Researcher: The binder covers a stretch of loops and the neighbouring helices on 2-amino-4-hydroxy-6-hydroxymethyldihydropteridine diphosphokinase from Abyssibacter.

The target sequence is: MPDVFVGAGSNDRAEQHLAQGVALLEDALGPLRCSPVYRNPAVGFDGDDFLNFVIGLQTDVPMAECMRRLRAVEDACGRDRSGPKFSPRTLDFDLLIYGDFVSTDPAIDVPREEILQYPFVLKPLADLAPEARHPVVGRSYAELWAEMAADVPPGALTRVSWSPR

The starting binder, an 88-residue miniprotein, is: EKEELKRELIEEMVKIVQENDDPATIYRQLAQALRRFARETGDEGSLPEYFRRLFKFMKLYKQYKKENGKPPTDEEIREMLEKAFDEI

Predicted complex (target, then binder):
Amino acid sequence: MPDVFVGAGSNDRAEQHLAQGVALLEDALGPLRCSPVYRNPAVGFDGDDFLNFVIGLQTDVPMAECMRRLRAVEDACGRDRSGPKFSPRTLDFDLLIYGDFVSTDPAIDVPREEILQYPFVLKPLADLAPEARHPVVGRSYAELWAEMAADVPPGALTRVSWSPR
Amino acid sequence: EKEELKRELIEEMVKIVQENDDPATIYRQLAQALRRFARETGDEGSLPEYFRRLFKFMKLYKQYKKENGKPPTDEEIREMLEKAFDEI
Repeated sequence: MPDVFVGAGSNDRAEQHLAQGVALLEDALGPLRCSPVYRNPAVGFDGDDFLNFVIGLQTDVPMAECMRRLRAVEDACGRDRSGPKFSPRTLDFDLLIYGDFVSTDPAIDVPREEILQYPFVLKPLADLAPEARHPVVGRSYAELWAEMAADVPPGALTRVSWSPR
Repeated sequence: EKEELKRELIEEMVKIVQENDDPATIYRQLAQALRRFARETGDEGSLPEYFRRLFKFMKLYKQYKKENGKPPTDEEIREMLEKAFDEI
């Protein structure tokens, strides 16, 4: 069964939407593990801080179906697709990793490049799966975080005591 | 100017890939080279696009080694890097 990691984030009533999202995702894909939760400020605009964490699971559900179920949970948690084009961002679930899969299709961003770029993705992933190896660069997430952490300013990423469950 | 700096970047990147066999080392050194290029050209706002291209190159490089059982030749590495960073 492939190990699967999902990035979870929200900046709109984040605790409520993330807790609801995790419950629905557990119904949709089975038992989940959740990393510690982190806060990071909104960048480049006025807005509430983001809460971010990573969800881990093992599944034989094919990757494309995992993506469909992630979208369905996002829709159930406050996306009104029948209304005006603009809607608040209530819940983001992004498929980060699907086993050792590396996409050759430019429309499929798996593994997500953001893992190697952003502390709010890499840190919670490293907390959850420190010994797992990135399928492209071959290093453990703990090792990758150790390198990135040197460049993260104080206050850019703050662990919070809240958890989705 | 910028075009001379781009040619120097490509040559540096080719050398980095040729001299290293560890994908994490390659990624880190290419990322460093891209950061310096962006700073020298005043184009640090383009770093997200540069890193997207870098990650695409890393995926192609990994796929090439998997399919062929060996790294690309020096000429193939140059062609891959020139294509990945075309029009920057």

How do they meet?

Modeller: Every structure and outcome here is a computed prediction, not a laboratory measurement. The binder's second helix lays P23, A24 and Y27 across the target's L116, V137 and R139, with salt bridges from binder D22 to target R139 and binder R28 to target E147. Its third helix runs from F51, beside the target's Q117, through F55 to Q63, beside the target's T104.

Researcher: How does R35K/K56R affect the thermodynamic favourability of binding?

Modeller: It is predicted to go up. Binder position 35, in the second helix, has no lasting target contact with either side chain. In the third helix, K56 has none either, while R56 just grazes the target's P106. That hardly explains the gain, and neither mutation can be credited alone. Both carry forward into the running best.

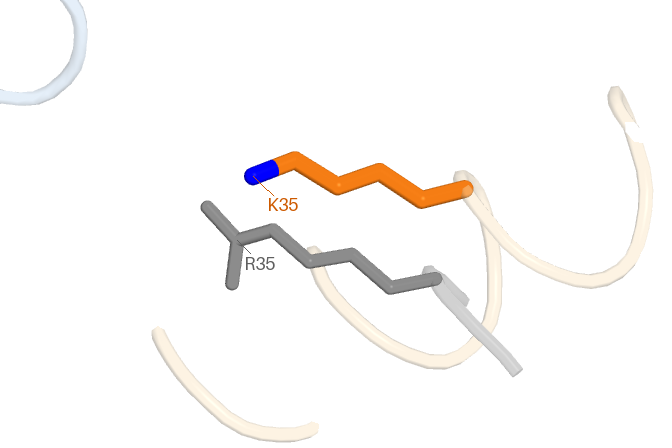
R35K, with the old side chain gray and the new one orange; target residues, blue in these close-ups, are too distant to appear here. Each close-up shows one of several predicted models, with close polar atoms joined by dashes; the text follows the consensus of the predictions, so the two can differ.

Researcher: Is F55Y a neutral change as far as binding goes?

Modeller: Yes, about neutral in the prediction. The binder's F55 nestles among the target's P111, E113, L116, H134 and V136. Tyrosine keeps most of this, trades V136 for R112 and hydrogen-bonds to the backbone of P111. The new bond may only repay the cost of taking a hydroxyl out of water. F55 stays.

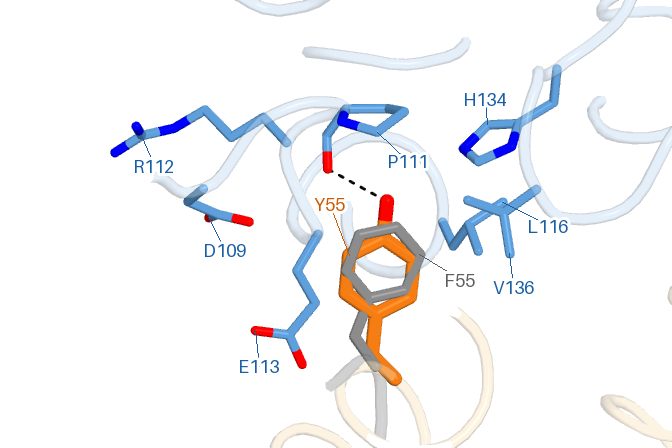
F55Y with the target's P111, R112, E113, L116, H134 and V136.

Researcher: Predict the direction in which Y27R shifts affinity for the target.

Modeller: Downward; predicted affinity drops steeply. The binder's Y27 lies against the target's L116 and V137, whereas the arginine mutant cannot be placed reliably on the target. A flexible, charged side chain is probably a poor cover for those nonpolar residues.

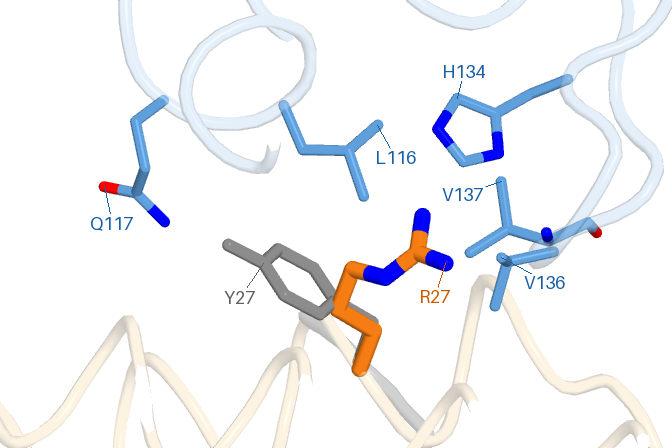
Y27R laid onto the earlier design's pose, near the target's L116, Q117 and V137.

Researcher: Is the F55V mutant an improvement over the running best for binding the target?

Modeller: No, it's predicted to be a large step backward. Of the ring's target neighbours, valine reaches only L116, so it is presumably too small for the space. The binder's D22, P23 and F51 also lose contacts, and new salt bridges from its K35 and R56 to the target's D151 and E113 don't compensate.

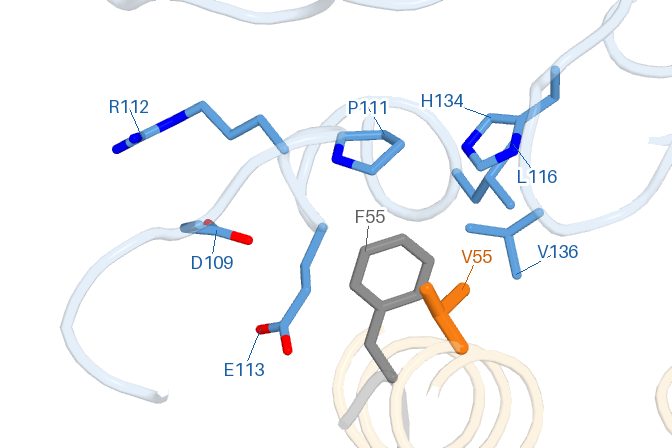
F55V with the target's P111, E113, L116, H134 and V136.

Researcher: What does Y27F do to the favourability of binding?

Modeller: It goes down in the prediction, although the ring still meets the target's L116 and V137. The binder's K59 gains bonds to the target's D109 and P111, while its R28 comes near the like-charged R139. The missing hydroxyl may matter: Y27 hydrogen-bonds to the target's Q117 in the starting design. That bond isn't evident in the running best, though, so the explanation is tentative.

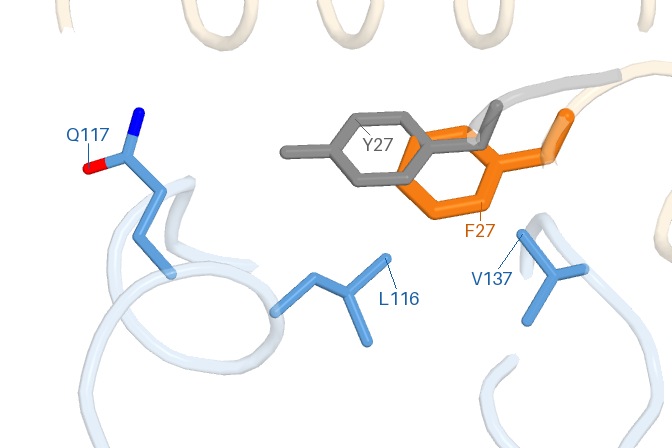
Y27F with the target's L116, Q117 and V137.

Researcher: Is A24W neutral for binding?

Modeller: No, it's predicted to be strongly beneficial. Near the start of the binder's second helix, A24 rests only against the target's R139. Tryptophan spreads across V137, R139, L144 and E147 and hydrogen-bonds to E147. Its broad ring likely covers surface that alanine leaves open, with the ring NH suiting the acidic neighbour. The binder's Q63 also picks up the target's V102. This mutant becomes the running best.

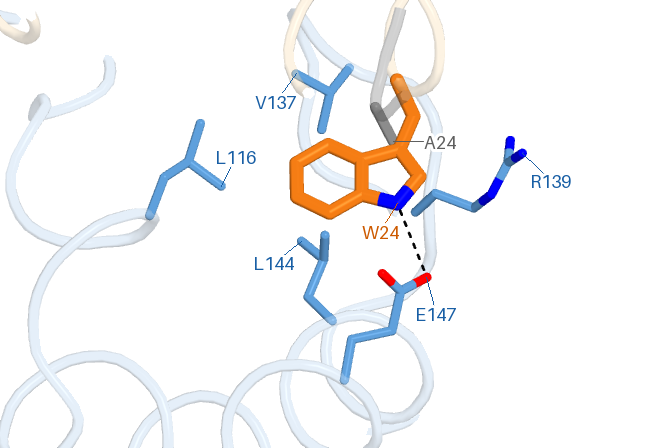
A24W with the target's V137, R139, L144 and E147.

Researcher: Which way does L9F shift affinity?

Modeller: Downward; affinity is expected to drop. Position 9 is in the binder's first helix, and neither side chain keeps any contact with the target, so the interface offers no explanation. The bulkier ring might disturb the binder's own packing.

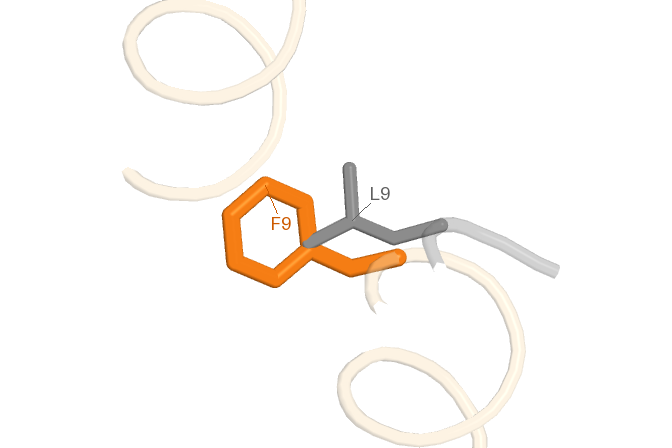
L9F, with no target residue near enough to be drawn.

Researcher: Does R28D/F55Y improve on the running best?

Modeller: No, it's a major step backward in the prediction, and the binder sits differently. In the running best, its R28 just brushes the target's E147 and its F55 occupies the usual site. Now D28 forms a salt bridge with the target's R68, and Y55 lies against the target's Q20 and L24. F55Y alone is about neutral in the earlier design, which casts suspicion on R28D, but this pair cannot settle it.

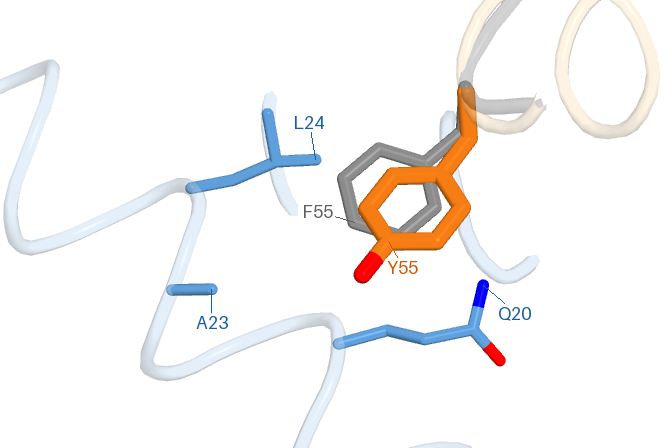
F55Y in the R28D/F55Y mutant, with the old binder laid onto the new pose beside the target's Q20, A23 and L24.

Researcher: How does R28D alone affect the favourability of binding?

Modeller: It is predicted to fall sharply, and no dependable placement emerges. So this mutation is enough for a large loss. Although the binder's R28 makes only slight contact with the target's E147, aspartate would put a negative charge near that acid, and repulsion is a plausible cause.

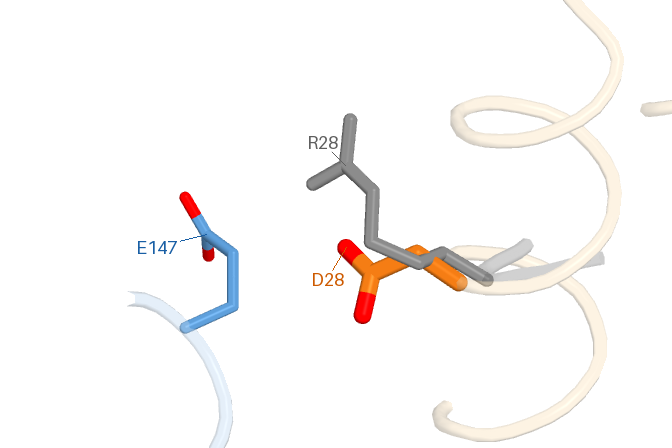
R28D with the target's E147.

Researcher: With W24 in place, is F55Y alone a neutral change?

Modeller: Yes, predicted binding is about the same. Tyrosine again exchanges the target's V136 for R112 and bonds to the P111 backbone. Further hydrogen bonds link the binder's R52 backbone to the target's E113, and the binder's K59 to the target's I108 backbone, without a net benefit. Either ring appears to fit, and F55 stays.

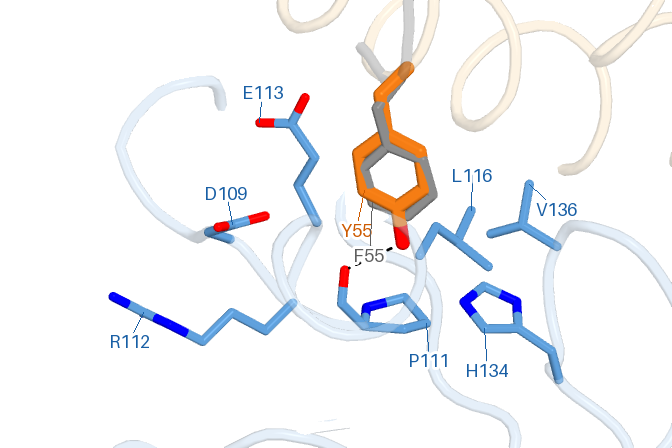
F55Y in the W24 design, with the target's P111, R112, E113, L116 and H134.

Researcher: In which direction does A31Y move affinity?

Modeller: Neither; predicted affinity is essentially unchanged. A31, in the binder's second helix, makes no lasting target contact, and tyrosine only skims the target's Q117. The extra bulk seems to find little surface to cover, and it isn't kept.

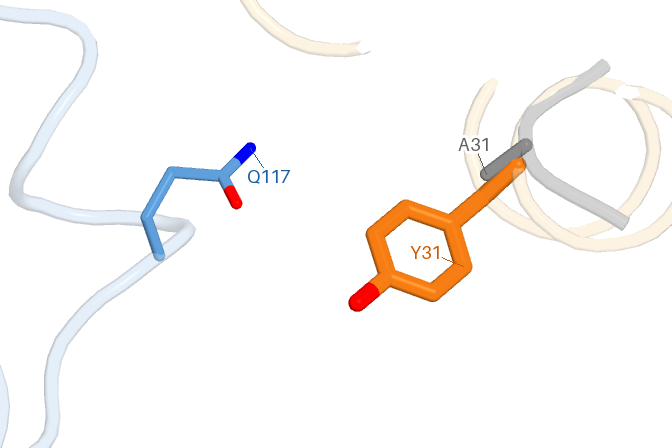
A31Y with the target's Q117.

Researcher: Is Y27R, made in the W24 design, an improvement over the running best?

Modeller: No, it's predicted to be a long step backward. Here the binder's Y27 touches the target's L116 and hydrogen-bonds to Q117. Arginine keeps L116 but loses the bond. The binder's W24 also loses its hydrogen bond to the target's E147, and its Q63 leaves V102. The tyrosine may help seat the rest of the interface.

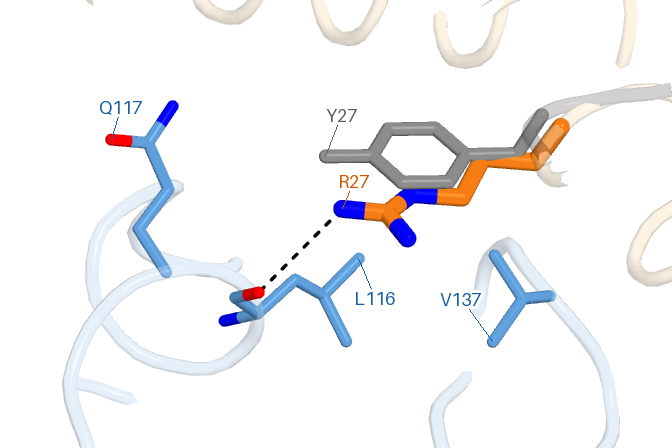
Y27R with the target's L116, Q117 and V137.

Researcher: What happens to the favourability of binding with R28D/M58F?

Modeller: It goes far down in the prediction, with no trustworthy arrangement of the complex. In the running best, the binder's R28 grazes the target's E147, and M58, in its third helix, grazes V136. R28D alone already gives a large loss, so M58F evidently doesn't rescue it, but its own effect is unknown.

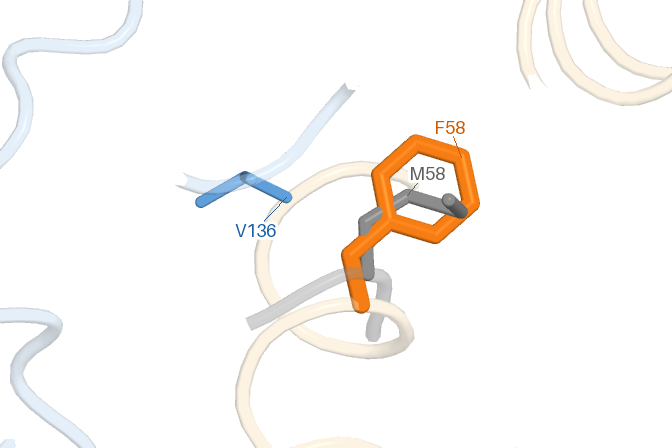
M58F in the R28D/M58F mutant, laid onto the earlier design's pose near the target's V136.

Researcher: Is F51E neutral as far as binding goes?

Modeller: No, it's predicted to be severely detrimental. The binder's F51 leans against the target's Q117, which glutamate scarcely reaches. The binder's Y27 loses its bond to Q117 and its Q63 loses V102, despite new contacts from its K59 and K62. Removing the ring probably loosens the packing around Q117, and the target's nearby E113 may repel the added acid.

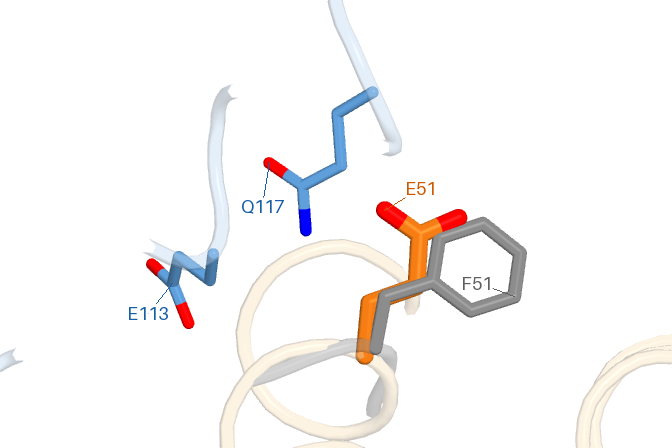
F51E with the target's E113 and Q117.

Researcher: Predict how M58V shifts affinity.

Modeller: Downward; affinity likely drops. Both side chains make only glancing contact with the target's V136, so the differences lie elsewhere. The binder's R28 gains a salt bridge to the target's E147, and its K59 gains contacts with S103 and V136. However, its P23 loses the target's V137, and its Q63 loses V102 and T104. Valine, shorter and less suited to a helix, may subtly alter how the third helix sits.

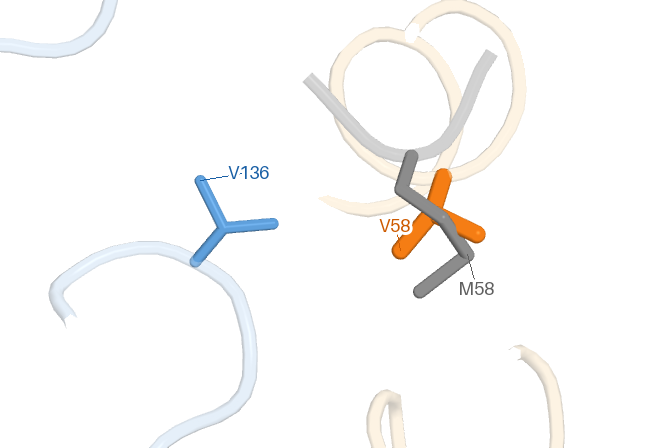
M58V with the target's V136.

Researcher: Which design comes out best overall?

Modeller: The one carrying A24W/R35K/K56R, predicted to bind far better than the start, with a confidently modelled interface.

Its sequence is: EKEELKRELIEEMVKIVQENDDPWTIYRQLAQALKRFARETGDEGSLPEYFRRLFRFMKLYKQYKKENGKPPTDEEIREMLEKAFDEI

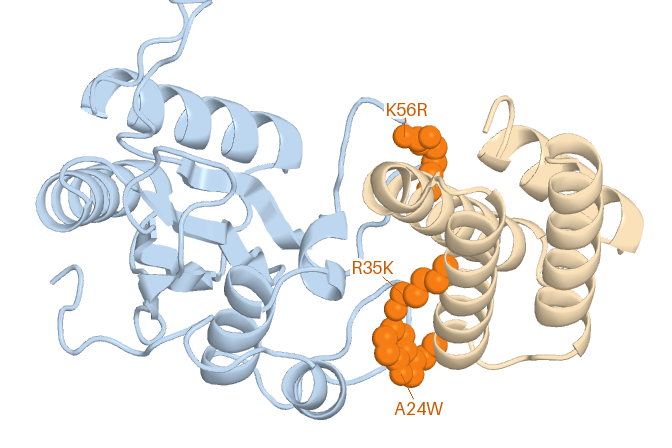
The final complex, with the target pale blue, the binder pale orange and the side chains changed by A24W/R35K/K56R as orange spheres.

Researcher: What does this target want from a binder?

Modeller: The predictions favor well-placed aromatic side chains. Binder position 24 does well with tryptophan, spanning the target's V137, R139, L144 and E147. Position 27 prefers tyrosine beside the target's L116 and Q117, position 51 prefers phenylalanine to glutamate against Q117, and position 55 takes phenylalanine or tyrosine among P111, E113, L116 and H134. Around these, the modelled interface has salt bridges from the binder's D22 and K59 to the target's R139 and D109, though no mutant tests them directly.

The predictions argue against arginine or phenylalanine at binder position 27, an acid at 28 or 51, valine at 55 or 58, and phenylalanine at 9. They favor keeping R28 and M58 despite their slight contacts. Above all, they favor rings that cover the target's surface, since extra salt bridges and hydrogen bonds don't make up for losing that cover.